The target was a DUF86 domain-containing protein from Actinomycetes, possibly represented here by a single domain.

Target sequence: MRRDPRTYLWDALRAVELLAEFSSGKTFADYEADAMLRSAVERQFEIVGEALNNLSKVSPYLAASMPDLPRVVASATS

Starting minibinder sequence: QNEEKRERLQKLIEEAAESKAALAEMLKEALKNGSPDGDELMELIREYVETVAEIVDLAFEILDEEQ

Backbone model:
């Protein structure tokens, strides 16, 4: 059961827009002190990577142009 | 032809991977060393966001032309 590749593109776009909003006006001190902010930002990075990875699996046509996706998908958390 | 767009997509994917790697390294160093530069964190996040947005736009264009 495969989904429409455009669904994953919308997911990625929404995730980066939220990432920009969550990070707007924040300093590193805010990021360091606020575990909810860190989790929200980390989640959006994960959603982007997952969306692009799924996109490459449902669209072989696009997959040929997206080598090295493991680097984009890799978690940034420790 | 889509050849130009495909080459651009490959470059954008590589750029996104490099941007994410730089961000992860900065966060790891900042947590160890006590926050050397908060402005660079925001700049790297913005660069990643812009790169992924371009990837999405280009992917939409490629899919529309494939139909």
């Amino acid at each position: 059961m495969r989904r429409d590749p455009r669904t994953y593109l919308w997911d990625a776009l929404r995730a980066v827009e939220l990432l920009a909003e969550f990070s707007s006006g924040k300093t590193f001190a805010d990021y360091e002190a606020d575990a909810m902010l860190r989790s929200a930002v980390e989640r959006q990075f994960e959603i982007v990577g997952e969306a692009l990875n799924n996109l490459s699996k449902v669209s072989p046509y696009l997959a040929a142009s997206m080598p090295d996706l493991p680097r984009v998908v890799a978690s940034a958390t420790s | 032809q889509n050849e130009e767009k495909r080459e651009r997509l490959q470059k954008l994917i590589e750029e996104a991977a490099e941007s994410k790697a730089a961000l992860a390294e900065m966060l790891k160093e900042a947590l160890k060393n006590g926050s050397p530069d908060g402005d660079e964190l925001m700049e790297l996040i913005r660069e990643y966001v812009e790169t992924v947005a371009e990837i999405v736009d280009l992917a939409f264009e490629i899919l529309d032309e494939e139909q």

All structures and effects on binding described here were computed, not measured.

## Round 1: Ala24Met

Ala24Met, in the binder's first helix, improved predicted binding. The alanine had rested against target Ala76, whereas the methionine reached target Phe45. A flexible, nonpolar side chain suits an aromatic ring, which may explain the gain, although new contacts with target Phe28, Tyr31 and Asp68 also appeared elsewhere. The mutation entered the parent sequence, the best design so far and the basis for the next round.

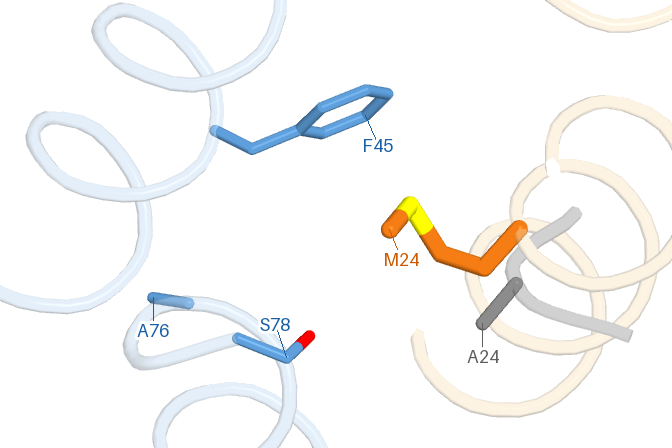
Ala24Met near target Phe45, Ala76 and Ser78, with the old side chain in gray, the new one in orange and target residues in blue. Here and below, any dashes link polar atoms that lie close in one sampled model; the text follows the consensus of the predictions, so the two can differ.

## Round 2: Ala21Glu, Leu27Arg and Phe60Leu

The design carrying Ala21Glu, Leu27Arg and Phe60Leu was predicted to bind better and became the parent sequence. In the first helix, binder Glu21 formed a salt bridge with target Arg71, where alanine had made no lasting contact. Binder Arg27 kept the leucine's contact with target Phe28 and exchanged packing against Tyr31 for a salt bridge with Glu42. In the second helix, binder Leu60 still met target Arg6 and Leu9 but no longer Trp10. The new charge pairs offered a plausible explanation, though no mutation was tested alone.

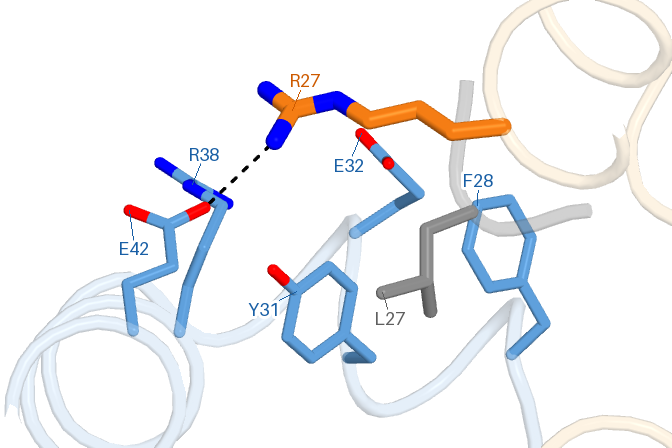
Leu27Arg among target Phe28, Tyr31, Glu32, Arg38 and Glu42.

## Round 3: Ile13Val and Glu14Lys

Together, Ile13Val and Glu14Lys improved predicted binding, and both were kept. Binder Val13 retained the isoleucine's contacts with target Met66 and Asp68 and added Leu69. Next to it, Glu14 had held a negative charge close to target Asp68, and the lysine now lay against that aspartate. Relief of this repulsion may have contributed, but its effect could not be separated from the altered packing.

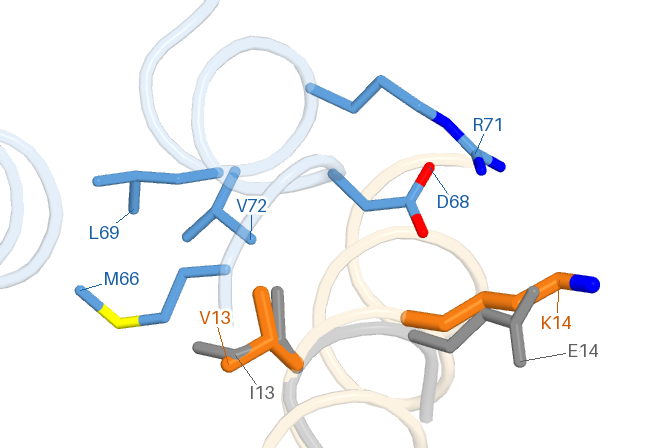
Ile13Val and Glu14Lys beside target Met66, Asp68, Leu69, Arg71 and Val72.

## Round 4: Arg6Met, Leu9Thr and Ala17Arg

With Arg6Met, Leu9Thr and Ala17Arg in the first helix, predicted binding was greatly reduced. Binder Met6 touched target Tyr61, Ala64 and Ser65 but could not replace the arginine's hydrogen bond to the Tyr61 backbone. Binder Thr9 kept target Met66 and lost Ser65. Binder Ala17 had fitted against target Arg71, while its replacement only grazed Val72. A less hydrophobic position 9 or a positive charge near target Arg71 could each have been costly. None of the mutations was kept.

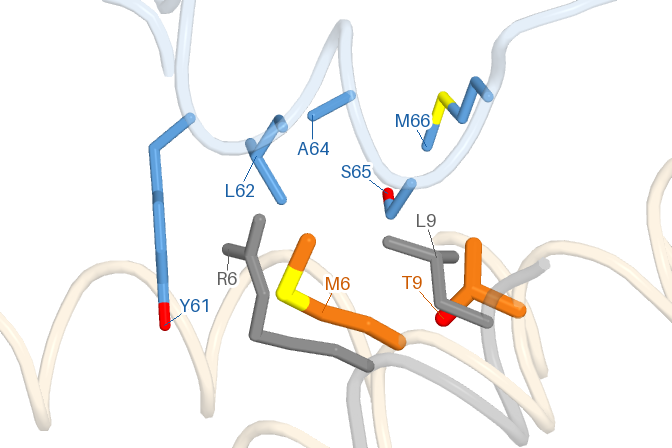
Arg6Met and Leu9Thr with target Tyr61, Leu62, Ala64, Ser65 and Met66.

## Round 5: Val13Tyr, Ala59Leu and Leu63Phe

Val13Tyr, Ala59Leu and Leu63Phe gave a design that was predicted to bind far worse and was discarded. Binder Tyr13 reached target Leu52 and Val72 but left Asp68, and binder Leu59 met the same target leucines, 9 and 62, as alanine had. Binder Phe63 gained target Leu9, Leu55 and Ser59 while losing Arg6. Since all the replacements were larger, crowding may have disturbed the seating of the helices, consistent with binder Lys14 parting from target Asp68.

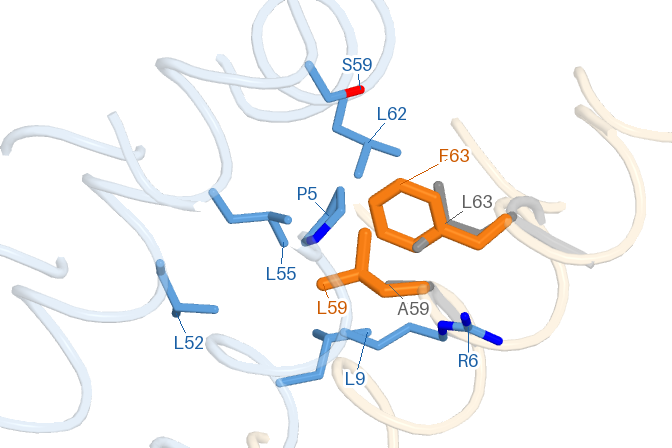
Leu63Phe and Ala59Leu among target Pro5, Arg6, Leu9, Leu52, Leu55, Ser59 and Leu62.

## Round 6: Leu63Val

Leu63Val, near the end of the second helix, left predicted binding essentially unchanged. Leucine had packed against target Pro5, Arg6 and Leu62, with a backbone hydrogen bond to Arg6, and valine kept only the Arg6 packing. A smaller nonpolar residue was apparently sufficient here, but the parent sequence retained leucine.

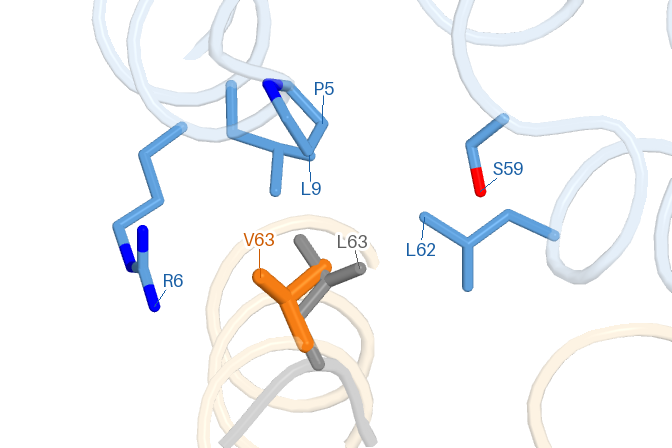
Leu63Val near target Pro5, Arg6, Leu9, Ser59 and Leu62.

## Round 7: Gly38Leu

Gly38Leu, early in the second helix, reduced predicted binding. The leucine settled against target Phe28, which glycine had scarcely reached. However, binder Ser35 in the connecting loop lost that ring, and binder Leu41 and Met42 lost target Tyr31. The added bulk seemed to gain a contact at its neighbors' expense, and glycine stayed.

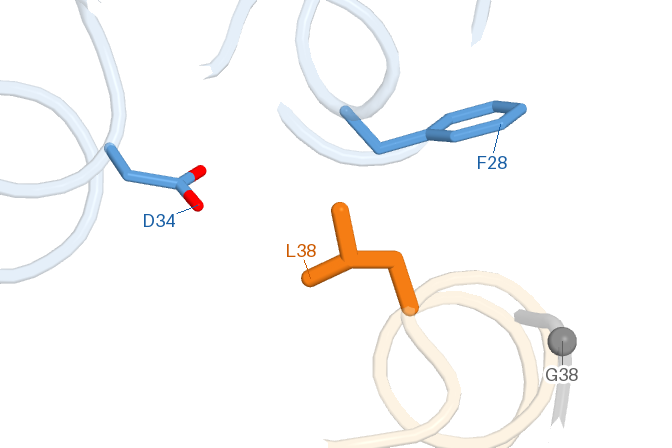
Gly38Leu beside target Phe28 and Asp34, with the old binder superimposed on the new pose.

## Round 8: Gln10Ala

The Gln10Ala variant was predicted to bind about as well as the parent sequence and was not adopted. Shortening this first-helix side chain removed its contact with target Pro67, while the backbone hydrogen bond to target Ser65 survived. The glutamine side chain therefore appeared to contribute little.

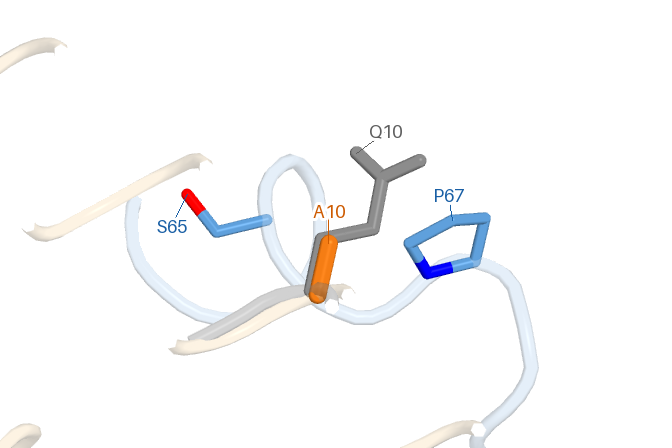
Gln10Ala next to target Ser65 and Pro67.

## Round 9: Leu63Lys

With Leu63Lys, the design was predicted to bind worse, so leucine remained. Lysine touched only target Pro5, giving up Leu62 and both interactions with Arg6. Valine had shed contacts without a penalty, so lost packing seemed an incomplete explanation. More likely, a positive charge was poorly suited to a nonpolar patch beside target Arg6.

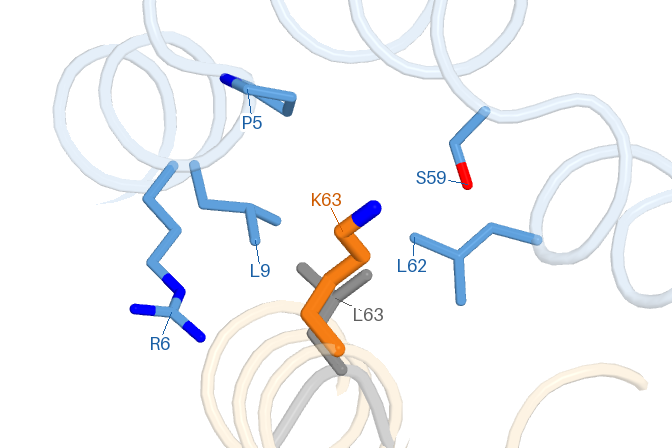
Leu63Lys with target Pro5, Arg6, Leu9, Ser59 and Leu62.

## Round 10: Ala30Ile

Ala30Ile made no appreciable difference to predicted binding and was not retained. Both residues lay against target Phe28 from the far end of the first helix. Binder Met42 also gained that ring, and binder Tyr48 gained target Val48. The site evidently had room for a branched side chain without rewarding it.

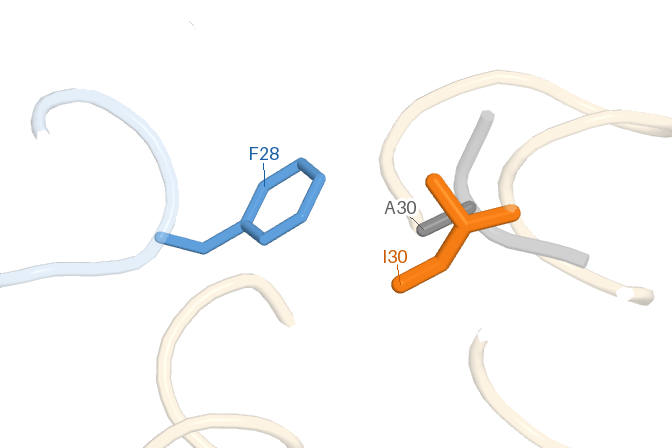
Ala30Ile beside target Phe28.

## Round 11: Leu9Asn, Lys14Gly and Glu18Arg

Combining Leu9Asn, Lys14Gly and Glu18Arg sharply reduced predicted binding, and the parent sequence stood. Binder Asn9 replaced packing against target Ser65 and Met66 with a hydrogen bond to Ser65. Binder Gly14 hardly reached target Asp68, and position 18 only brushed target Arg71 with either charge. Loss of hydrophobic surface and glycine's tendency to destabilize helices were both possible causes, which this round could not distinguish.

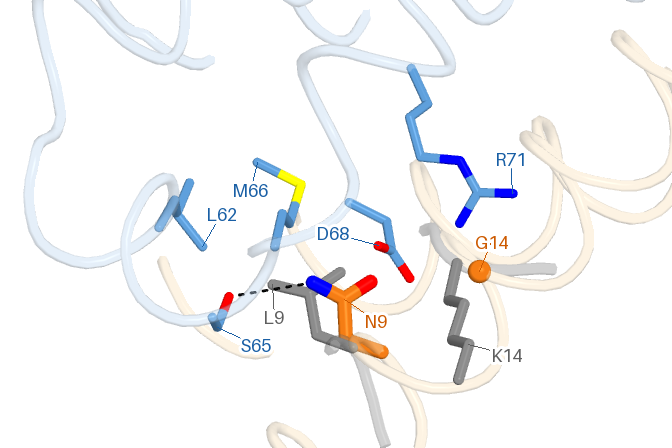
Leu9Asn and Lys14Gly near target Leu62, Ser65, Met66, Asp68 and Arg71.

## Round 12: Met42Phe

After Met42Phe in the second helix, predicted binding was about the same. Phenylalanine preserved the methionine's contacts with target Lys26, Thr27 and Tyr31 and added Ser23. Either large nonpolar side chain seemed able to cover this surface, and methionine was kept.

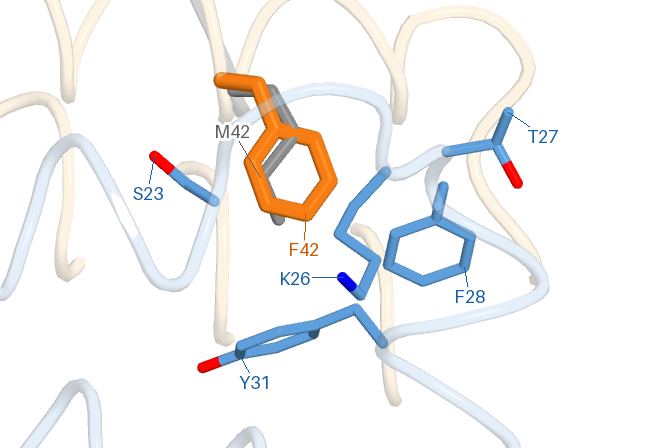
Met42Phe among target Ser23, Lys26, Thr27, Phe28 and Tyr31.

## Round 13: Lys20Ser

Lys20Ser improved predicted binding and was carried forward. From the first helix, lysine had lain against target Val72 and donated hydrogen bonds to the backbone of Val72 and Ala74. Serine instead bonded to target Ser75, while binder Met24 gained contacts with target Ser75 and Ser78. A short polar residue may have allowed a closer fit here, without the cost of immobilizing a long, charged side chain.

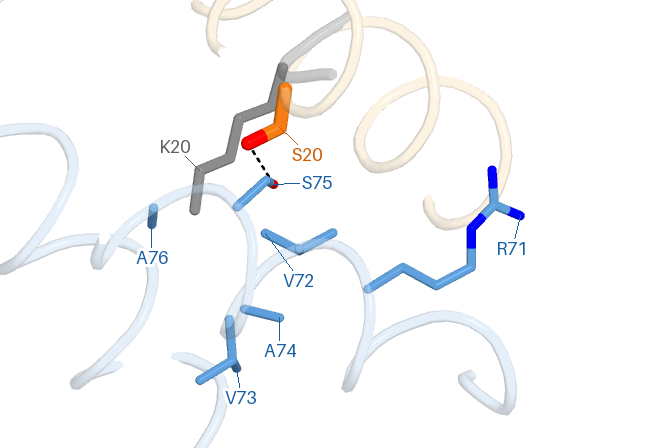
Lys20Ser alongside target Arg71, Val72, Val73, Ala74, Ser75 and Ala76.

## Round 14: Leu23Ile

Leu23Ile left predicted binding effectively unchanged and was set aside. Both isomers packed from the first helix against target Phe45, and binder Met42 picked up a contact with target Phe28. The Phe45 ring appeared indifferent to where its aliphatic partner branched.

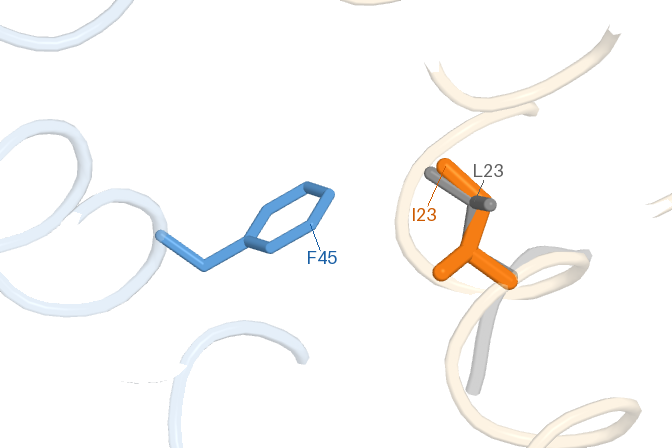
Leu23Ile next to target Phe45.

## Round 15: Ile62Met

The Ile62Met design was predicted to bind much like the parent sequence, which kept isoleucine. Both side chains, late in the second helix, met target Tyr61 and Leu62. Meanwhile binder Arg6 lost its packing against target Tyr61 and its hydrogen bonds to the Tyr61 backbone and Ser65. The lack of a penalty suggested that those interactions were not indispensable.

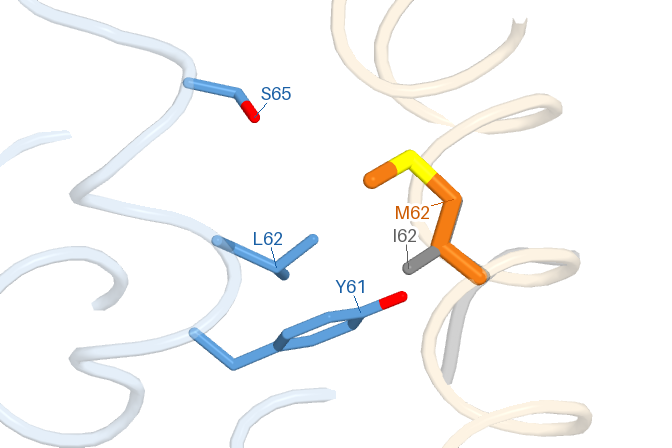
Ile62Met with target Tyr61, Leu62 and Ser65.

## Round 16: Val56Glu and Leu63Gln

Val56Glu and Leu63Gln, both in the second helix, greatly reduced predicted binding and were rejected. Binder Glu56 kept the valine's contacts with target Leu9 and Leu13 and added Ala12, placing a carboxylate against nonpolar residues. Binder Gln63 retained only target Pro5, as lysine had. Removing water from polar groups without supplying new partners is costly and probably mattered here, although each mutation's share was unknown.

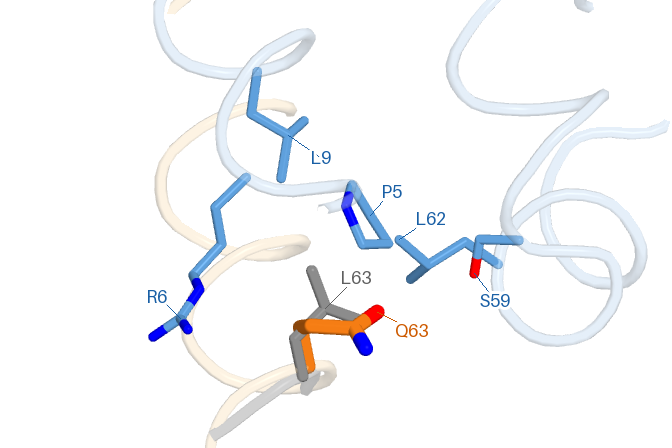
Leu63Gln near target Pro5, Arg6, Leu9, Ser59 and Leu62.

## Round 17: Ala16Leu, Leu23Ile and Glu66Leu

With Ala16Leu, Leu23Ile and Glu66Leu, the design was predicted to bind better and became the parent sequence. Binder Leu16 packed against target Val72, which alanine had only skimmed. Binder Ile23 stayed on target Phe45, and Leu66 offered target Tyr61 a nonpolar partner in place of glutamate. Elsewhere, binder Arg27 hydrogen-bonded to target Tyr31 and renewed its salt bridge with Glu42, while binder Gln10 lost its backbone bond to target Ser65 and contacts with target Met66 and Leu69 thinned. Because Leu23Ile alone had been neutral, the added hydrophobic surface at position 16, 66 or both was the likelier source of the gain.

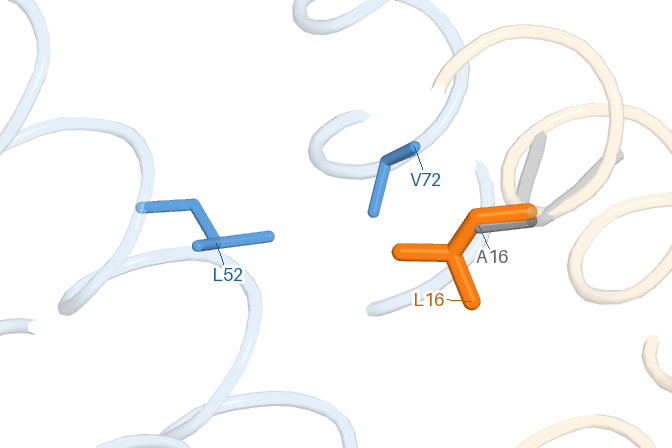
Ala16Leu beside target Leu52 and Val72.

## Round 18: Gln10Ser and Glu18Asp

Gln10Ser with Glu18Asp produced no clear change in predicted binding, and neither was kept. Binder Ser10 gave up target Pro67 and restored the backbone hydrogen bond to Ser65. Binder Asp18 formed a salt bridge with target Arg71, which glutamate had hardly touched. The contacts did not explain why these new interactions brought no benefit.

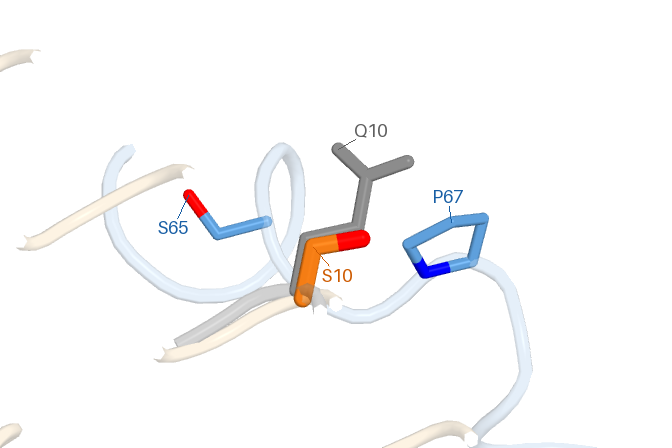
Gln10Ser near target Ser65 and Pro67.

## The final design and the target's preferences

The best design came from round 17 and was predicted to bind far better than the starting sequence, with a confidently modelled interface. It carried Ile13Val, Glu14Lys, Ala16Leu, Lys20Ser, Ala21Glu, Leu23Ile, Ala24Met, Leu27Arg, Phe60Leu and Glu66Leu.

Final sequence: QNEEKRERLQKLVKELAESSEAIMEMRKEALKNGSPDGDELMELIREYVETVAEIVDLALEILDELQ

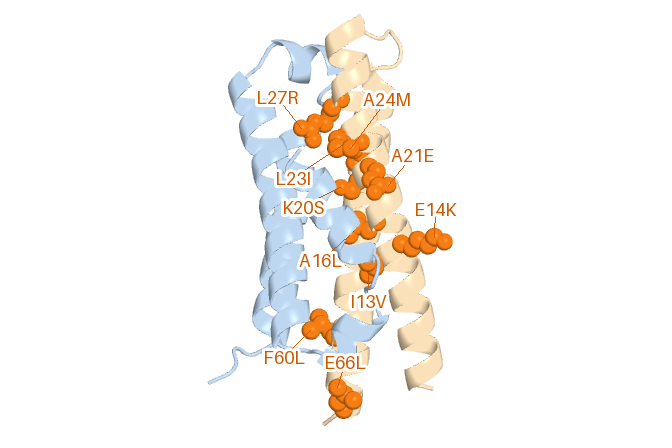
The whole final complex, with the target in pale blue, the binder in pale orange and side chains that differ from the start as orange spheres.

The predictions favored a largely nonpolar face on the second helix. Binder Leu41 and Met42 covered the area around target Tyr31, binder Ile45, Tyr48, Val49 and Val52 that around target Val16 and Leu19, and binder Val56, Ala59, Leu60, Ile62, Leu63 and Leu66 that around target Leu9, Tyr61 and Leu62. At the edge, binder Asp64 paired with target Arg6.

On the first helix, the clearest preferences were a small polar serine at position 20 and methionine at 24, each tested alone. Combined mutations supported aliphatic residues at 9, 13 and 16, together with complementary charges: binder Lys14, Glu21 and Arg27 opposite target Asp68, Arg71 and Glu42, respectively. Binder positions 10, 23, 30, 42 and 62 tolerated the alternatives tried, and 63 accepted valine.

The predictions disfavored leucine in place of binder Gly38 and lysine at 63. Less certainly, because the mutations came in groups, they argued against polar residues at 9, 56 and 63, glycine at 14, arginine at 17, and simultaneous enlargement of 13, 59 and 63.